# A nanobody against a DUF1344 protein from Hyphomicrobiales

A histidine stands out among the polar side chains of one strand in the target, a DUF1344 domain-containing protein from Hyphomicrobiales. The binder designed against this surface was a nanobody of 116 residues. Every structure and every effect on binding described here was computed, not measured.

Target sequence: MRALTTLLSASLFSILASTAMAETTGGTINHFDRGSQTITMNSGKLFSLPSWDMVYGFSAGDQVVVTWASDGANSIVSKLVKVPQSNSGES

Starting nanobody: EVQLVESGGGLVQAGGSLGLSCSASGLTFSSASTGWYRQAPGKQREFVARIYSDGSTYYADTVKGRFTISRDNAKNTVYLQMNSLKPEDTAVYYCSSVSSNPRLYWGQGTLVTVSS

Structure prediction before any mutation:
């Protein structure tokens, strides 16, 4: 029972009641969509990018780890990193 | 104000076909990534198909070859043509769209029932 302890605790906890928890997802990039500023993984998972600059140096087919947080129904990327063991060299 | 409105749902026999439409106001589909999702009673919402702003498409394995997503930019409408329907396709179908203003919008849903 976390969502609504008491209104008394609201001043300390309810400001953070909608805590965004960062998650990580590994996978292969399937598609970059500039018009909507999104990427889609081969799994079908769609992520929104706060800035298109985040994908500079990435290509479809790259293996990556995506750090993201849910904004309700949308997944917003905070960090995008290539898998360092790909033999693609240093980026 | 952004609104997405689905239409075209109904009752159809297994093996039949049904076309869904999603019309938008306040959002331009040619600049958005727009998808169809479905939710059967007691199940999690699942991805069905997506059309990207550049016009390319992507499908869930369970519908590939049977469903076709398309877009008419002049009408600002996205379509889902569903062929070879099966009872397991029974669900409420939702249109969802996101643009570079990354707010995710959902329609109200339209019910598709496939009878065996």
């Amino acid at each position: 029972m976390r969502a609504l302890t008491t209104l008394l605790s609201a001043s300390l906890f309810s400001i953070l009641a909608s805590t965004a928890m960062a998650e990580t997802t590994g996978g292969t990039i399937n598609h970059f969509d500039r018009g909507s500023q999104t990427i889609t993984m081969n799994s079908g998972k769609l992520f929104s990018l706060p800035s298109w600059d985040m994908v500079y140096g990435f290509s479809a087919g790259d293996q990556v780890v995506v750090t993201w947080a849910s904004d309700g129904a949308n997944s917003i990327v905070s960090k995008l990193v290539k898998v360092p063991q790909s033999n693609s060299g240093e980026s | 104000e952004v609104q997405l409105v689905e239409s075209g749902g109904g009752l159809v026999q297994a093996g039949g076909s049904l076309g869904l439409s999603c019309s938008a106001s306040g959002l331009t589909f040619s600049s958005a990534s727009t998808g169809w999702y479905r939710q059967a009673p007691g199940k999690q919402r699942e991805f069905v198909a997506r059309i990207y702003s550049d016009g390319s498409t992507y499908y869930a394995d369970t519908v590939k070859g049977r469903f076709t997503i398309s877009r008419d930019n002049a009408k600002n409408t996205v379509y889902l043509q569903m062929n070879s329907l099966k009872p397991e396709d029974t669900a409420v179908y939702y249109c969802s769209s996101v643009s570079s203003n990354p707010r995710l919008y959902w329609g109200q849903g339209t019910l598709v029932t496939v009878s065996s």

Numbering runs sequentially along each chain, without an antibody scheme. In the starting model, the binder's CDR2 lay against target His31, Asp33 and Thr40, with Arg50 resting on target Leu46, while CDR3 reached target Gln37, Ala73, Asn74 and Ile76. Each design was made from the running best and compared with it.

## CDR2 and the edge of CDR3

For the Asp54Pro/Ser99Arg variant, the predicted strength of binding shrank sharply. Asp54, in CDR2, had hydrogen-bonded to target His31 while lying near the like charge of target Asp33; Ser99, in CDR3, had only grazed target Ser36. The variant could not be docked reliably. Proline cannot make the side-chain bond and arginine needs far more room than serine, but the blame could not be divided.

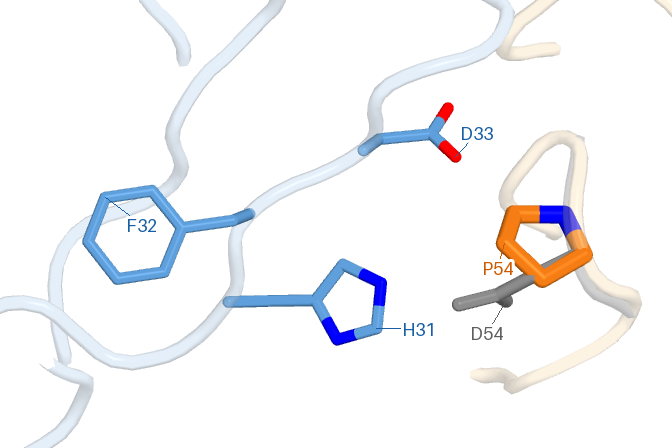
Asp54Pro, overlaid on the earlier pose beside target His31, Phe32 and Asp33, with the old side chain gray, the new one orange and target residues blue. Only one of the repeated predictions is pictured each time, with dashes for its possible hydrogen bonds; some don't hold up in repeat predictions, and the text doesn't count them.

With Ser99Tyr alone, binding was likely to be poorer. The serine's faint contact with target Ser36 gave way to an uncertain placement of the whole binder. A position that contributed so little directly may have lacked space for a ring, or may have helped to shape CDR3.

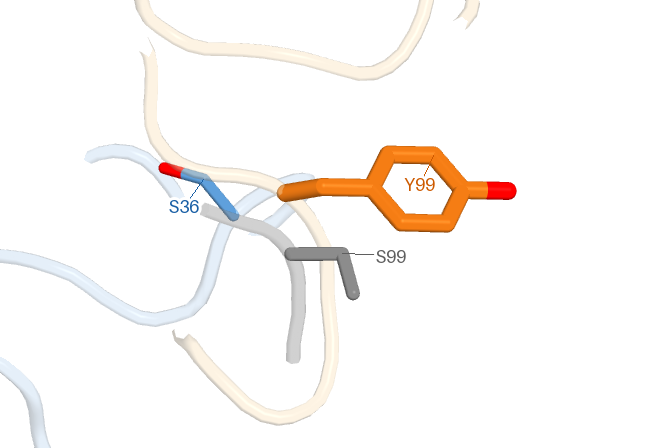
Ser99Tyr beside target Ser36.

Tyr52Phe, in CDR2, was predicted to grip the target more tightly, and it became the running best. The ring still lay against target His31, Asp33 and Thr40, although the hydrogen bond to Thr40 went with the hydroxyl. In the framework, Tyr37 gained a hydrogen bond to the backbone of target Gly44 and Phe47 settled against the same glycine, while Tyr58 added packing against target Asn42. Asp54 no longer crowded target Asp33, and Ser100 left target Gln37. Shedding the hydroxyl apparently let the binder seat itself better, which outweighed the lost bond.

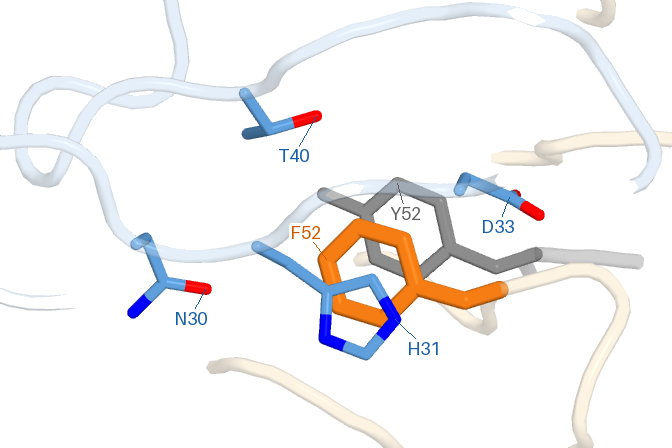
Tyr52Phe among target Asn30, His31, Asp33 and Thr40.

With Asp54Asn, computed binding went down. The aspartate had hydrogen-bonded to target His31, whereas the asparagine scarcely reached it. The two side chains are almost the same size, so the carboxylate was probably the better partner for the imidazole.

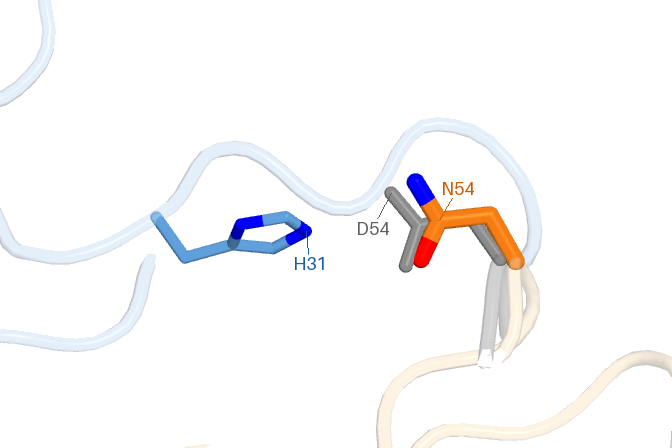
Asp54Asn beside target His31.

The Arg50Tyr change, in CDR2, decreased the binder's predicted affinity. Arg50 had lain against target Leu46, and with tyrosine no dependable pose emerged. Arginine has a long, flexible hydrocarbon stem that can follow a leucine's surface, something a rigid ring may have been unable to do.

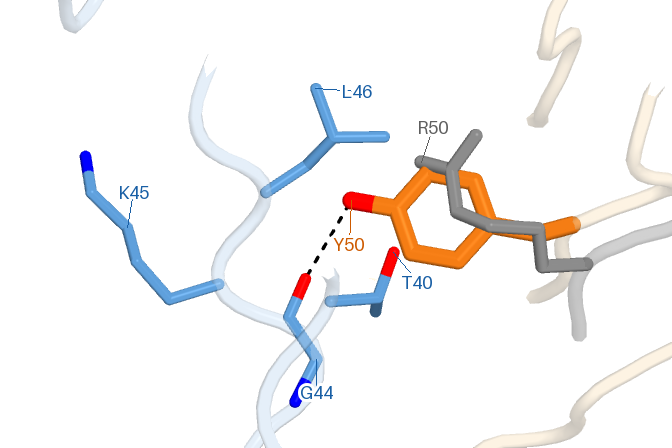
Arg50Tyr near target Thr40, Gly44, Lys45 and Leu46.

## The Ser36 loop and the His31 strand

Ser100Pro, in CDR3, amounted to a predicted loss for binding. Serine had rested on target Ser36, and proline touched both that residue and target Gly35. The broader contact did not explain the result; proline's restricted backbone may have suited the loop less well.

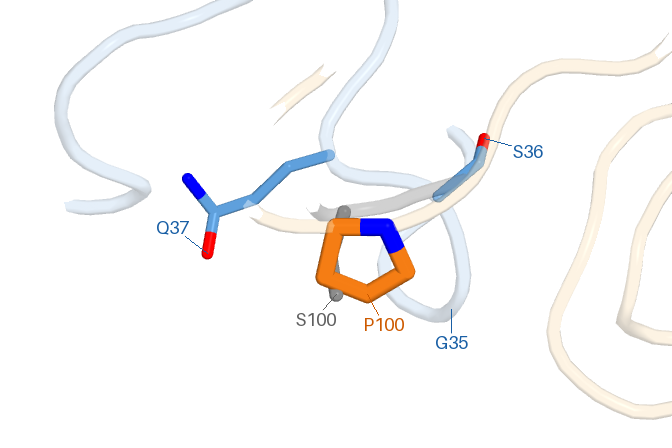
Ser100Pro against target Gly35, Ser36 and Gln37.

For Phe52Tyr/Pro102Phe, the modelled strength of binding fell steeply. Phe52 had covered target His31, Asp33 and Thr40, while Pro102, in CDR3, only brushed target Ser48 and Asn74 in the running best. The variant had no trustworthy pose. It restored a hydroxyl already found unfavorable, but the starting nanobody had docked with that tyrosine, so the phenylalanine at 102 probably added a penalty of its own.

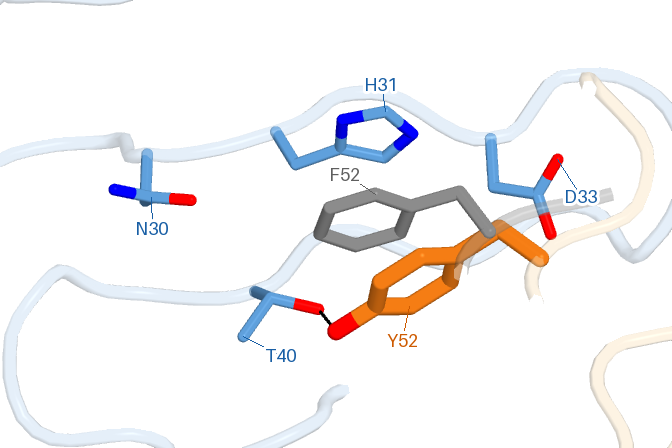
Phe52Tyr among target Asn30, His31, Asp33 and Thr40.

With Ser99Leu/Ser100Thr, binding was expected to be much poorer. Both serines had faced target Ser36, the first only marginally, and the model could not place the variant with confidence. Two branched side chains may have crowded this stretch of CDR3, though neither was tested separately.

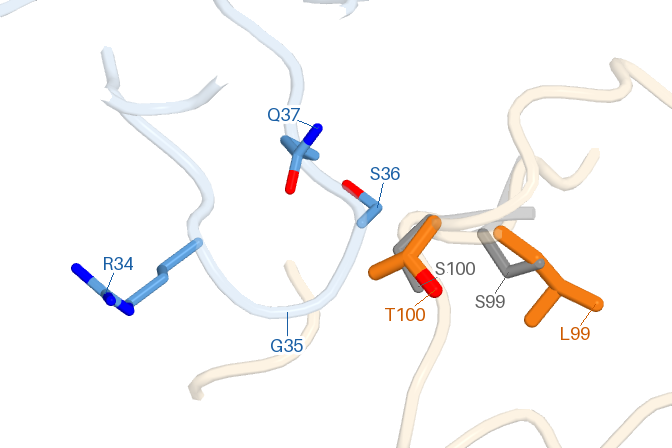
Ser99Leu/Ser100Thr beside target Arg34, Gly35, Ser36 and Gln37.

Phe52Gln was predicted to hold the target far more loosely. The ring's packing against target His31, Asp33 and Thr40 was replaced by no settled arrangement at all. Although those neighbors are polar, they seemed to need a flat aromatic face, which both phenylalanine and tyrosine offered and a flexible amide did not.

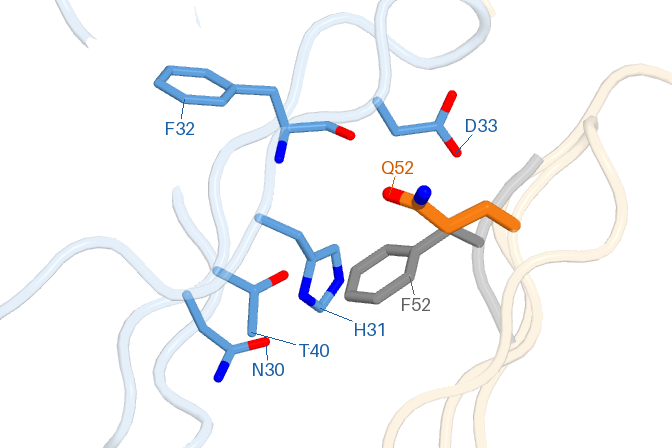
Phe52Gln among target Asn30, His31, Phe32, Asp33 and Thr40.

When Ser99Tyr was tried again on the same running best, predicted binding went down as before. The light touch on target Ser36 was again exchanged for an uncertain pose, in keeping with a poor fit for the ring.

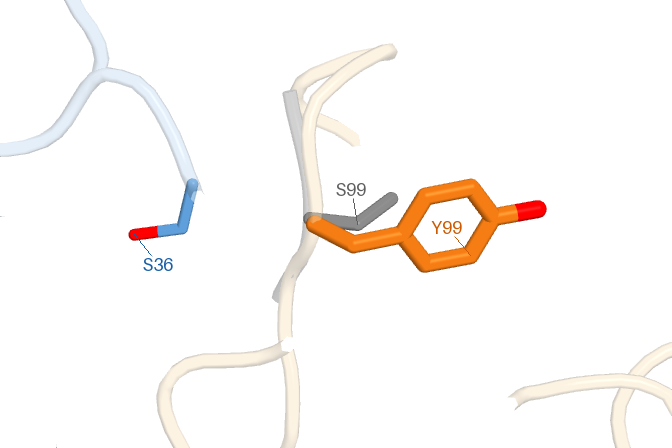
Ser99Tyr next to target Ser36.

The Ser56Thr/Ser99Asp change greatly decreased the computed affinity. Ser56, in CDR2, had by then only skimmed target His31, as Ser99 had skimmed target Ser36, and the variant yielded no reliable complex. Either substitution could have been responsible. Still, every replacement of Ser99, whether basic, aromatic, aliphatic or acidic, had been larger than serine and had appeared in a weaker design, which suggested a limit on size.

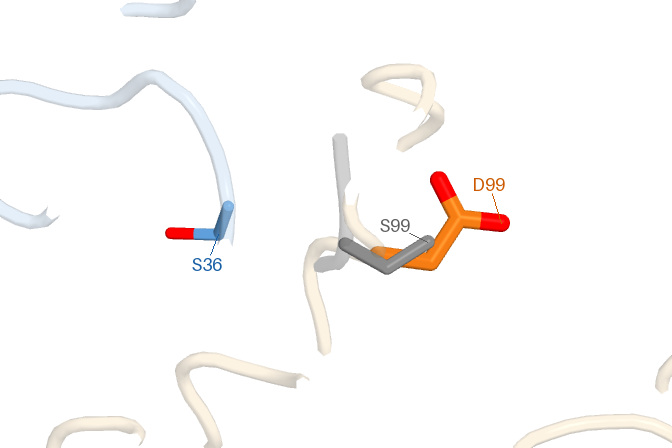
Ser99Asp beside target Ser36.

## The face formed by Asn30, Thr40 and Leu46

Tyr58Met, in CDR2, registered as a gain for predicted binding and was carried forward. Tyrosine had packed against target Asn30 and Asn42 and hydrogen-bonded to the backbone of Asn42. Methionine gave up the bond but kept both contacts and also reached target Thr40. Its flexible, nonpolar chain presumably fitted the surface more closely, and the advantage held even though Asp54 once more lay near the like charge of target Asp33.

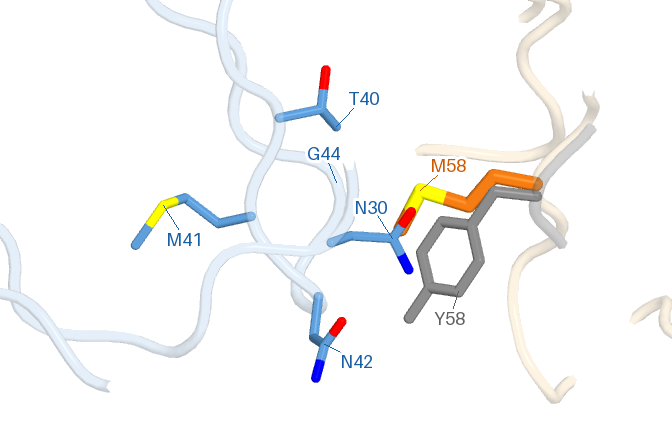
Tyr58Met among target Asn30, Thr40, Met41, Asn42 and Gly44.

For the Arg50Asn variant, the expected strength of binding shrank. Where arginine had leaned on target Leu46, asparagine made no lasting contact with the target. Together with the tyrosine result, this suggested that the position needed both reach and flexibility.

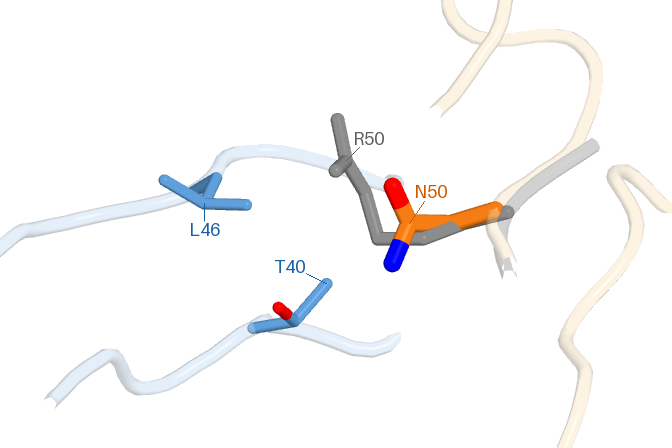
Arg50Asn near target Thr40 and Leu46.

## Polar contacts around the site

With Asp54Lys, binding was predicted to be poorer. Reversing the charge removed the repulsion from target Asp33, yet lysine found no steady partner and the hydrogen bond to target His31 disappeared. Ser53 also lost its packing and backbone hydrogen bond at target Gly35, and Ser100 came away from target Ser36. As with asparagine, giving up the aspartate seemed to cost more than relief from its charge could repay.

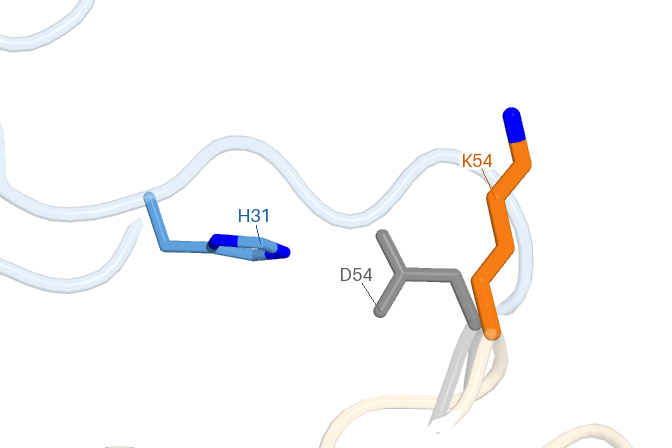
Asp54Lys beside target His31.

Met58Asn was modelled as binding more loosely. Methionine had spanned target Asn30, Thr40 and Asn42, but asparagine reached only Asn30. Elsewhere, Leu104 gained packing on target Asn74 and Ser100 lost it on target Ser36. A short polar side chain probably left too much of the patch uncovered.

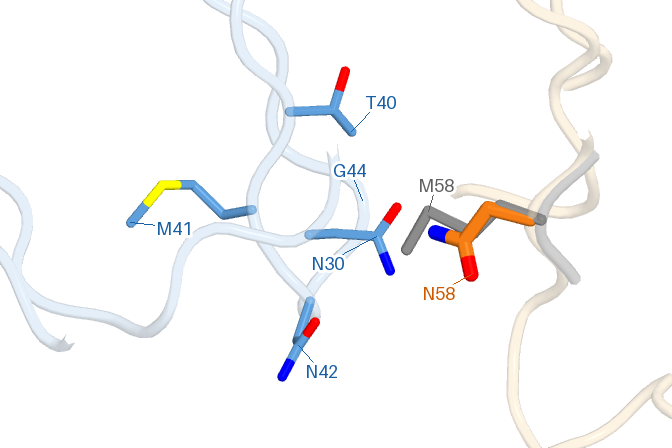
Met58Asn among target Asn30, Thr40, Met41, Asn42 and Gly44.

With Ser53Thr/Pro102Arg, predicted binding went up, and both substitutions were kept. In CDR2, Thr53 preserved the serine's two hydrogen bonds to target Asp33 and its packing on target Gly35, but not the bond to that glycine's backbone. In the preceding model, Pro102 had touched target Ile76 and made a main-chain hydrogen bond to target Asn74. Arg102 retained that bond, left Ile76, lay along target Gln37 and hydrogen-bonded to the backbone of target Leu49 and Pro50. Val98 gained contact with target Ser36, while Asp54 and Ser56 lost their bonds to target His31 and Asp54 no longer sat close to target Asp33. A guanidinium group suits exposed backbone carbonyls, making arginine a plausible source of the gain, but no design separated it from the threonine.

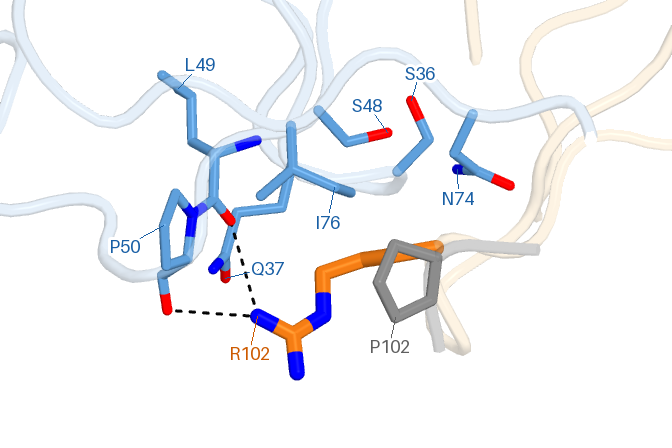
Pro102Arg among target Ser36, Gln37, Ser48, Leu49, Pro50, Asn74 and Ile76.

## What the target asked of a binder

The best design overall carried Tyr52Phe/Ser53Thr/Tyr58Met/Pro102Arg. It was predicted to bind far better than the starting nanobody, with an interface modelled at moderate confidence.

Its sequence: EVQLVESGGGLVQAGGSLGLSCSASGLTFSSASTGWYRQAPGKQREFVARIFTDGSTMYADTVKGRFTISRDNAKNTVYLQMNSLKPEDTAVYYCSSVSSNRRLYWGQGTLVTVSS

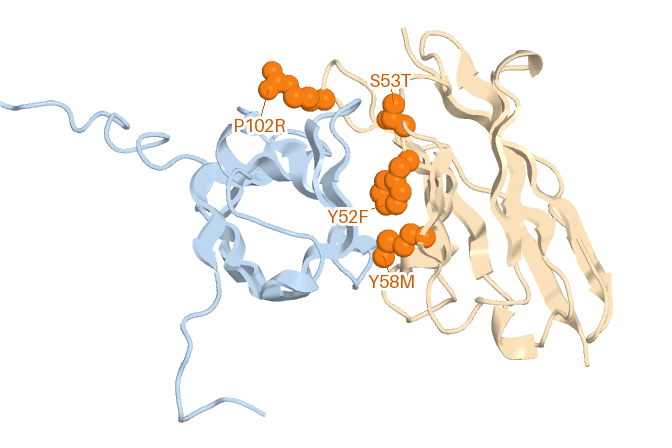
The whole final complex, with the target pale blue, the binder pale orange and the side chains that differ from the start as orange spheres.

The predictions favored nonpolar cover for a largely polar surface: phenylalanine at binder position 52 over target His31, Asp33 and Thr40, methionine at 58 across target Asn30, Thr40 and Asn42, and a long, flexible arginine at 50 against target Leu46. They also favored, as a pair, a small hydroxyl-bearing threonine at 53, bonded to target Asp33, and arginine at 102, reaching the backbone of target Leu49 and Pro50. Around these, binder Tyr37 and Phe47 met target Gly44, Val98 rested on target Ser36 and Thr38, and Leu104 packed on target Leu46 while bonding through its backbone to target Asn74.

The predictions argued against polar amides at 50, 52 and 58, tyrosine at 50, enlarging Ser99, proline at 100 and probably phenylalanine at 102. Aspartate at 54 was preferred to asparagine or lysine, although its bond to target His31 was absent from the best model. At both 52 and 58, a side chain that packed well was favored over a tyrosine that supplied an extra hydrogen bond.